# A nanobody against the signal recognition particle 9 kDa protein

The target, the signal recognition particle 9 kDa protein from Heterotrichida: MVKFRDWDEFSIKGWELATNNPESTRWLLKWNSHRGEFKVKVTSAKQTYTYSLSNFEAEFNKVKQFSLTMTRLLSHSEESKKTKKKQRSRQ

The starting binder, a nanobody: QVQLQESGGGLVQAGGSLRLSCAASGNISSIALMGWYRQAPGKEREFVAGIINDVSAYADSVKGRFTISRDNAKNTVYLQMNSLKPEDTAVYYCAAADSDYGEVYWGQGTQVTVSS

Predicted starting complex, target first:
């Protein structure tokens, strides 16, 4: 498990996981009530990357942007597989 | 809508260097994340390098040999490739992610061939 202190570095490494292994990559936003902090986690196969939010309100927009990008990366792989099987003759 | 245009590919001997460029145009105000991928014949596309603002990260296979950089005024990213090896031979693709809508854009690719 690799803990990042820089959000941008975490995002780039998360992007790497999602694009290289879209079928096995998942991410989540986790609340730790004992520590009073949110944590973002991206995991794929043997790799896990984490980032702890120091202030959720201040960092909310970054997490939102990350979530949208990850959704596209993971969904694009599924869309591509379905398109190859069915041929995109109708669109 | 965003268009990505790669350039700088070509044929180079092992141990040589190349510099790839990717210019972004169109509705680029929300592009935050740019990067490079590559696909060798018969293999799946793999991540090479990415950059957000001044922060960069690399695939392990290219770390120490490749450098990604960004010129925000020109909306262009560069990939400096040094100490090239035959296994670096691939089509290199530029990619950009729109942070507002989650769209991912891909260039058409540029061929890099490293001869032994």

Residues are numbered sequentially along each chain, not by an antibody scheme. All structures and binding outcomes here are computed, and none has been measured.

The site is largely helical. The binder's CDR2 meets target D8, E9, I12 and K13, while CDR1 and the framework cover I12, W15, E16, T19 and N20. CDR3 reaches another helical stretch, at target Q65, R72 and L73. Swaps are always in the binder.

## N53T, A97Y and D100Y

Binder N53 hydrogen-bonds to target D8. In CDR3, A97 grazes target T69, and D100 grazes Q65 and L68. Predicted affinity weakens sharply with these swaps. The variant has no reliable placement on the target. Two added aromatic rings may crowd CDR3, though N53T could also contribute. The starting design stays.

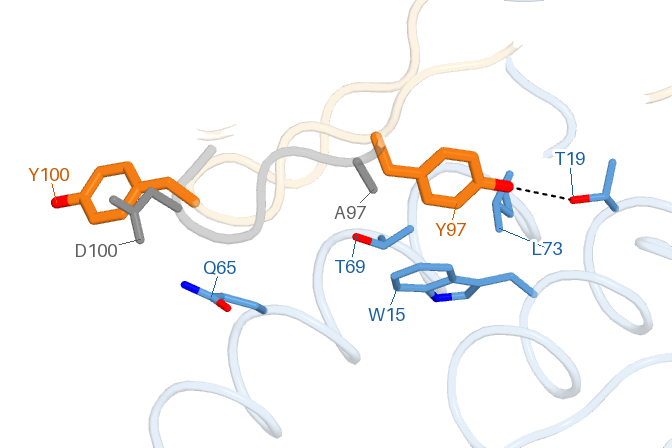
A97Y and D100Y near target W15, Q65, T69 and L73, with old side chains gray, new ones orange and target residues blue. Throughout, dashed lines are the polar contacts of just the one model drawn; the discussion ignores those that don't recur across predictions.

## I52L and Y101R

Binder I52 rests against target D8 and I12, and Y101 brushes L68 and R72. Against the starting design, predicted binding is about equivalent. L52 keeps the same partners, as suits a similar hydrocarbon, and R101 finds no lasting contact. Binder V104 gains target R72, but A57 and Y58 lose K13. Neither swap is kept.

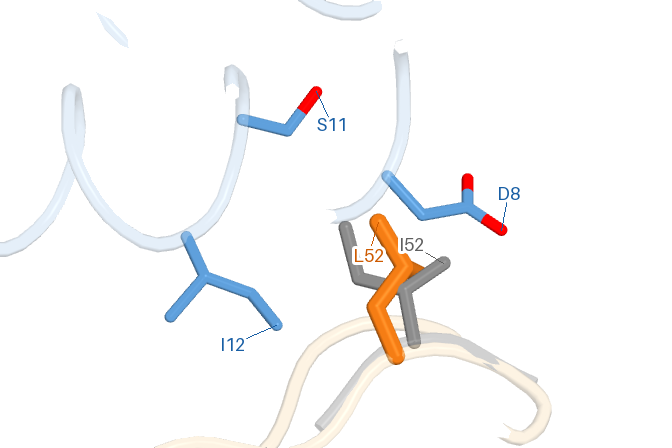
I52L beside target D8, S11 and I12.

## L33I, Y101R and V104T

Binder L33 lies against target W15, Y101 brushes L68 and R72, and V104 touches L73. With these swaps, the binder is predicted to grip better.

I33 stays on W15, and the backbone of R101 hydrogen-bonds to R72. T104 both touches W15 and hydrogen-bonds to it, a plausible benefit of replacing a methyl with a hydroxyl. Binder R45 gains a hydrogen bond to the target's T19 backbone and D100 gains one to Q65, while the K13 contacts go. No swap can be credited alone, and all three carry forward.

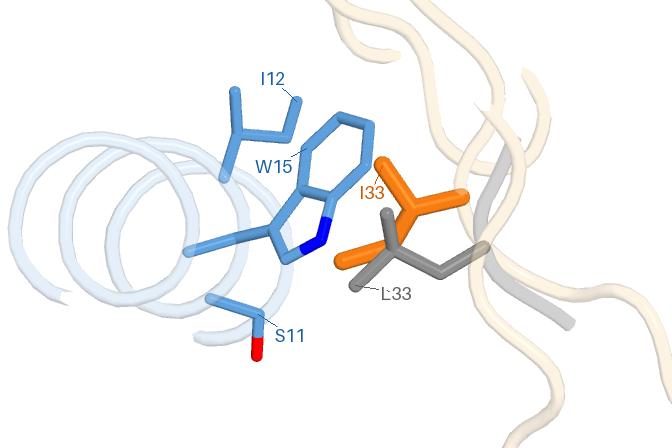
L33I beside target S11, I12 and W15.

## N53H

Binder N53, in CDR2, hydrogen-bonds to target D8. With histidine there, modelled binding improves. H53 preserves the bond, and binder I33 gains contact with target I12. The ring may offer the carboxylate a donor while filling more space than the amide did. The swap is kept.

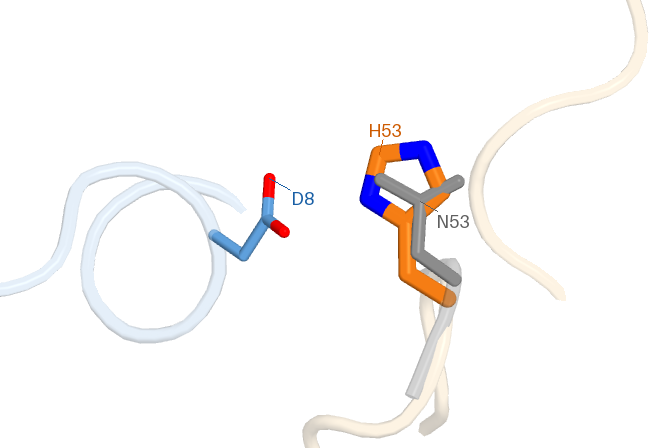
N53H beside target D8.

## S56I and T104D

Binder S56 skims target I12, while T104 touches and hydrogen-bonds to W15. The predicted result is a large loss, with no dependable binding arrangement. Aspartate probably puts a charge against the tryptophan where water cannot easily reach it, though S56I may share the blame. Both are dropped.

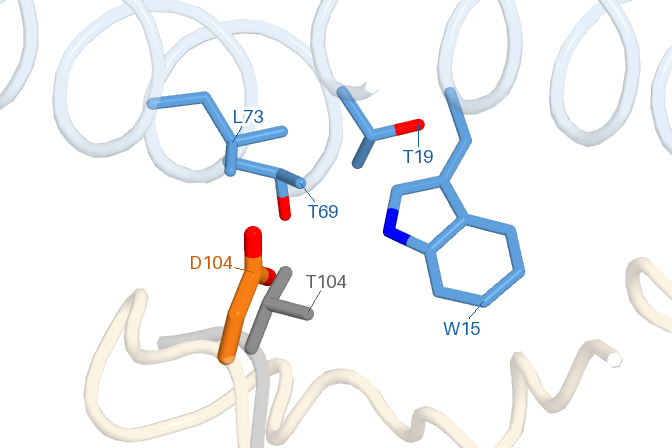
T104D laid onto the earlier design's pose, near target W15, T19, T69 and L73.

## I33T

Binder I33 sits against target S11, I12 and W15. With threonine there, binding is expected to fall far below that of the best design so far, and the model cannot place the binder with confidence. Leucine and isoleucine both fit here, so the smaller, more polar side chain likely covers too little of this hydrophobic patch. I33 stays.

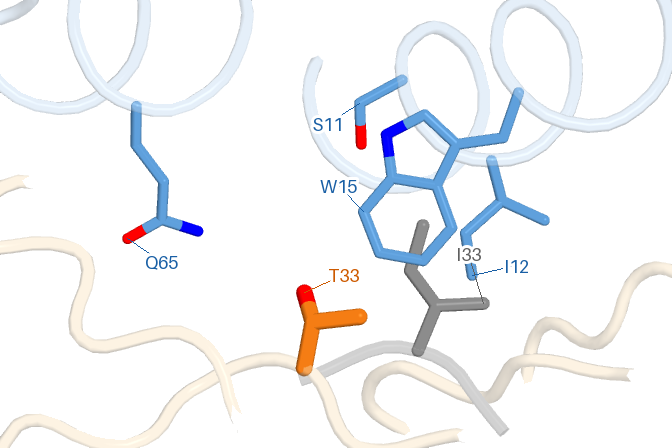
I33T near target S11, I12, W15 and Q65.

## A95M and D100F

Binder A95 touches target W15, and D100 hydrogen-bonds to Q65. The swaps greatly weaken predicted affinity and leave the complex poorly defined. Methionine may be too long for the space beside W15, and a phenylalanine side chain cannot hydrogen-bond as aspartate does. Either could matter, and neither is kept.

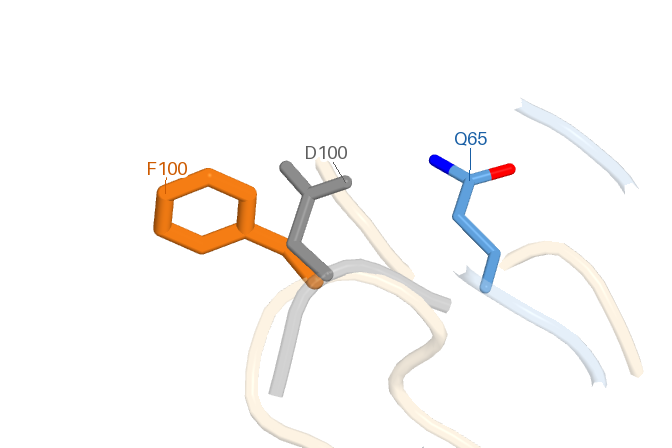
D100F laid onto the earlier design's pose, beside target Q65.

## S99T and D100H

Binder S99 leans on target Q65, to which D100 hydrogen-bonds. Compared with the best design so far, this variant is predicted to be much weaker. Yet T99 and H100 keep both interactions, and the only contact lost is between binder I33 and target I12. The contacts do not explain so large a drop. The swaps are discarded.

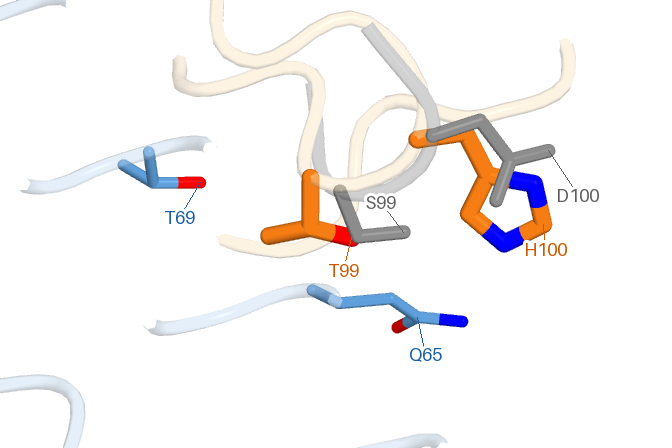
S99T and D100H near target Q65 and T69.

## T104W

Binder T104 makes close contact and a hydrogen bond with target W15. With tryptophan in its place, the modelled grip is far worse, and no convincing complex forms. Valine and threonine both fit at this position, which suggests that a large double ring lacks room. T104 stays.

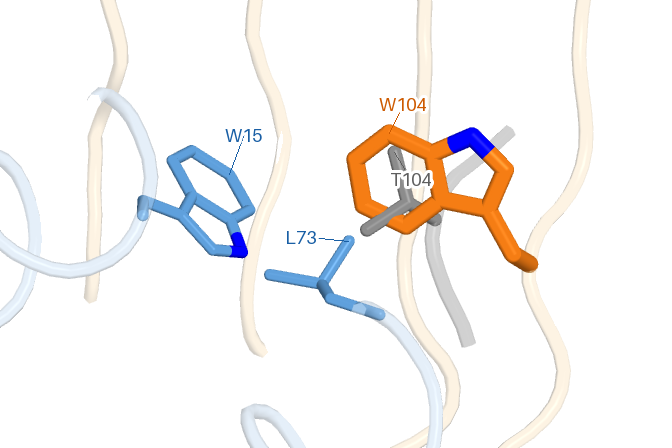
T104W beside target W15 and L73.

## S56Q, D100L and G102A

Binder S56 skims target I12, D100 hydrogen-bonds to Q65, and G102 lightly touches L68, T69 and R72. Predicted binding deteriorates severely, and the binder's position becomes uncertain. Leucine removes a polar side chain, and alanine may restrict a turn that relies on glycine, but the three effects cannot be separated. None carries forward.

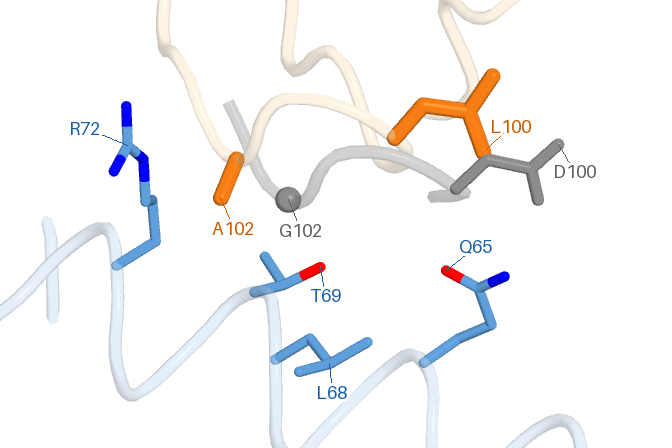
G102A and D100L near target Q65, L68, T69 and R72.

## I52L and A97L

Binder I52 rests against target D8 and I12, and A97 by now touches W15. The computed result for this pair is a gain.

L52 keeps the same partners, while L97 reaches W15, T69 and L73, bridging the two helical stretches. Binder E44 gains a salt bridge to target K46, the R45 backbone hydrogen-bonds to N20, and V55 reaches D6. CDR3 gives up its S99 and D100 contacts with target Q65 and the R101 backbone bond to R72.

Since I52L appeared earlier in a neutral variant, leucine filling hydrophobic space at 97 is the likelier cause, though it is not tested alone. Both swaps are kept.

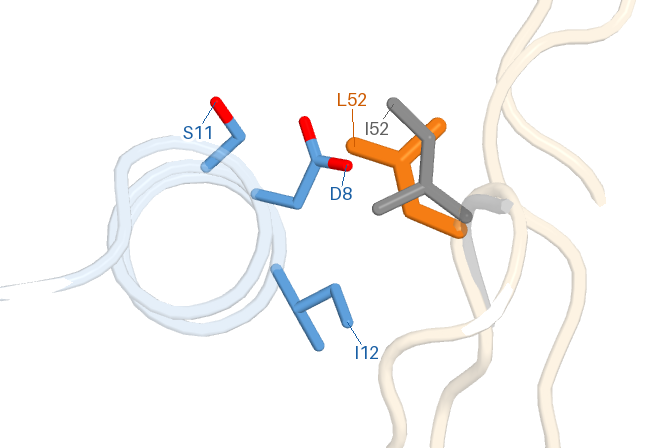
I52L beside target D8, S11 and I12.

## G35D

Binder G35, in CDR1, only just reaches target W15. With aspartate there, binding is expected to decrease steeply, and no trustworthy pose emerges. Glycine probably leaves room for the target's ring, where aspartate adds both bulk and a poorly solvated charge. G35 stays.

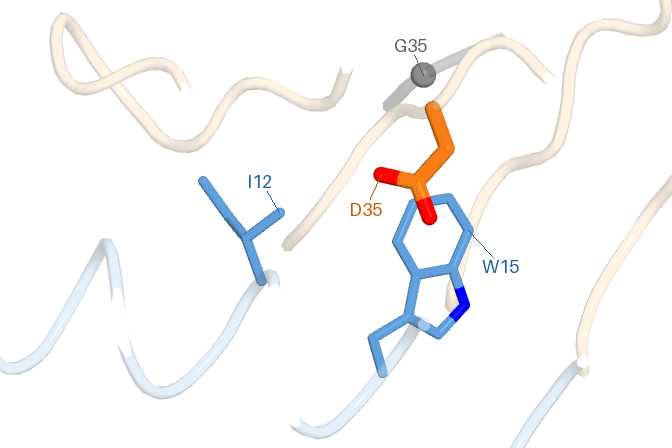
G35D laid onto the earlier design's pose, near target I12 and W15.

## M34F and G102K

Binder M34 grazes target W15. The backbone of G102 now hydrogen-bonds to H76 and to the backbone of L73. These swaps weaken predicted affinity by a wide margin.

F34 has no consistent target contact, and K102 lies against N20 instead. The links from binder E44 to K46, the R45 backbone to N20 and the S99 backbone to T69 disappear. Losing glycine may reshape CDR3, although phenylalanine could also disturb the nanobody's core. Both are dropped.

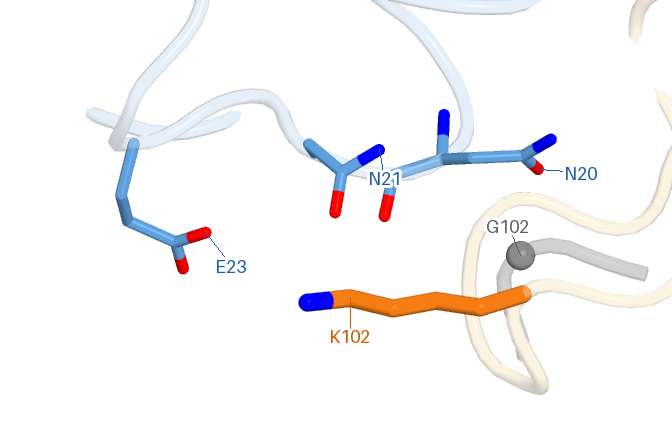
G102K, with the old binder laid onto the new pose, near target N20, N21 and E23.

## L97P and T104I

Binder L97 contacts target W15, T69 and L73. T104 lies against W15 and hydrogen-bonds to both W15 and T19. The variant is predicted to be far weaker than the best design so far, with no settled position on the target. Proline shortens the reach at 97 and constrains the backbone, while isoleucine removes the hydroxyl at 104. Either might account for the result, and neither is kept.

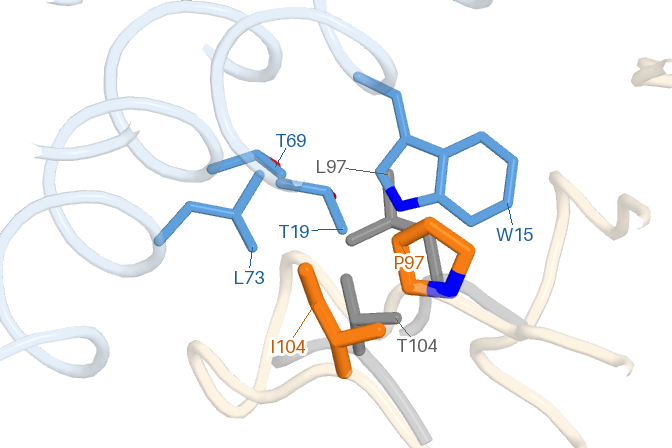
T104I and L97P laid onto the earlier design's pose, near target W15, T19, T69 and L73.

## V55S, D100E and T104V

Binder V55 covers target D6, D8 and E9, and the D100 backbone hydrogen-bonds to R72. T104 touches W15 and bonds to W15 and T19. With these swaps, the binder is predicted to grip worse.

S55 hydrogen-bonds to D6 and touches D8 but leaves E9, and E100 retains the backbone bond. V104 still touches W15 but lacks threonine's hydrogen bonds. Binder A57 regains target K13, while the links from E44 to K46, R45 to T19 and G102 to L73 are lost. The missing hydroxyl at 104 is a plausible but unisolated cause. The swaps are discarded.

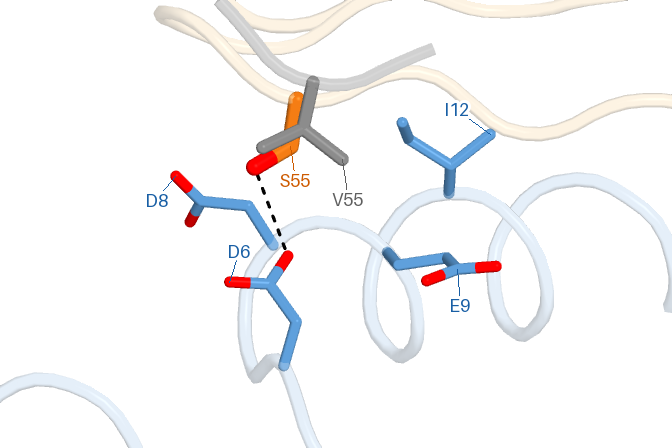
V55S near target D6, D8, E9 and I12.

## G50D

Binder G50, in CDR2, makes slight contact with target I12. With aspartate there, modelled binding deteriorates greatly, and the binder cannot be positioned reliably. As at position 35, a carboxylate probably intrudes on a tight, nonpolar space. G50 stays.

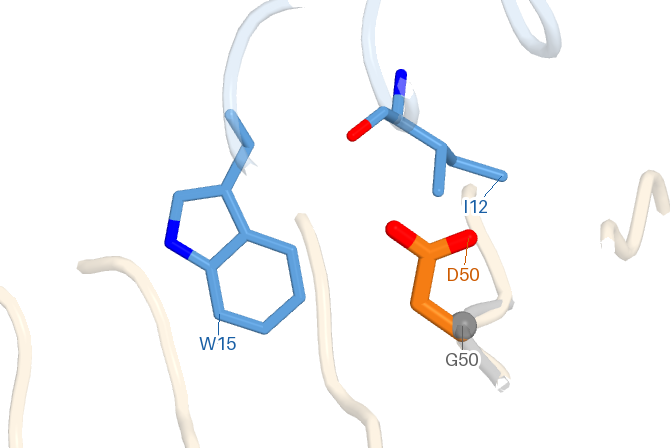
G50D laid onto the earlier design's pose, near target I12 and W15.

## V55H, A95D and L97Y

Binder V55 covers target D6, D8 and E9, A95 touches W15, and L97 spans W15, T69 and L73. The prediction is a heavy loss, without a credible docked arrangement. Aspartate brings charge beside W15, and tyrosine may overfill the space that leucine occupies, but neither is separated from V55H. None is kept.

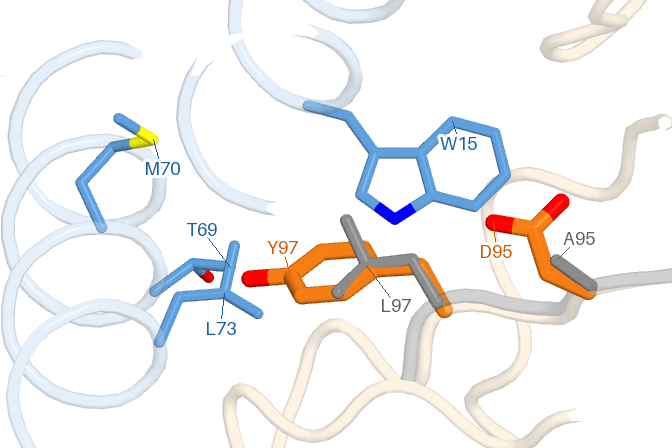
L97Y and A95D laid onto the earlier design's pose, near target W15, T69, M70 and L73.

## The best design overall

The best design carries L33I, I52L, N53H, A97L, Y101R and V104T: QVQLQESGGGLVQAGGSLRLSCAASGNISSIAIMGWYRQAPGKEREFVAGILHDVSAYADSVKGRFTISRDNAKNTVYLQMNSLKPEDTAVYYCAALDSDRGETYWGQGTQVTVSS

It is predicted to bind far better than the starting design, and its interface is modelled with confidence.

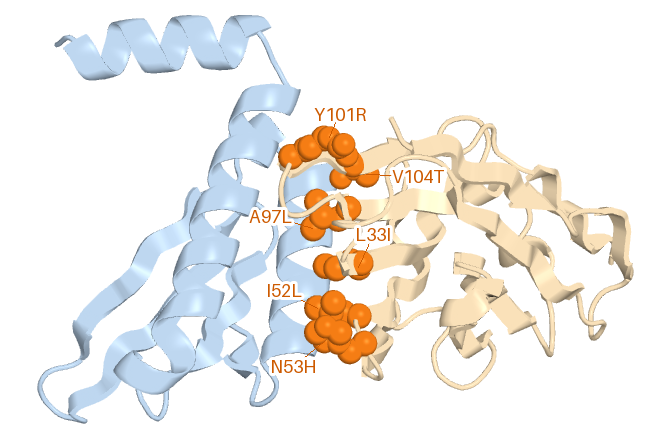
The whole final complex, with the target pale blue, the binder pale orange and side chains that differ from the start as orange spheres.

## What this target wants

The predictions favor a close, mostly hydrophobic fit around target I12 and W15. Binder I33 covers both, L97 links W15 to T69 and L73, and F47 and L52 lie against I12. Small residues suit the neighboring positions: glycine at 35 and 50, alanine at 95, and threonine at 104, which hydrogen-bonds to W15 and T19.

Around this center, the predictions favor polar partners. Binder H53 bonds to target D8, R45 to T19 and N20, and E44 pairs with K46. CDR3 meets T69, R72, L73 and H76 through backbone hydrogen bonds, with glycine at 102.

The clearest things to avoid, each tested alone, are aspartate at 35 or 50, threonine at 33 and tryptophan at 104. Tyrosine or proline at 97 and replacements at 95, 100 or 102 also accompany predicted losses, but only in combination with other swaps, so those cautions are less certain.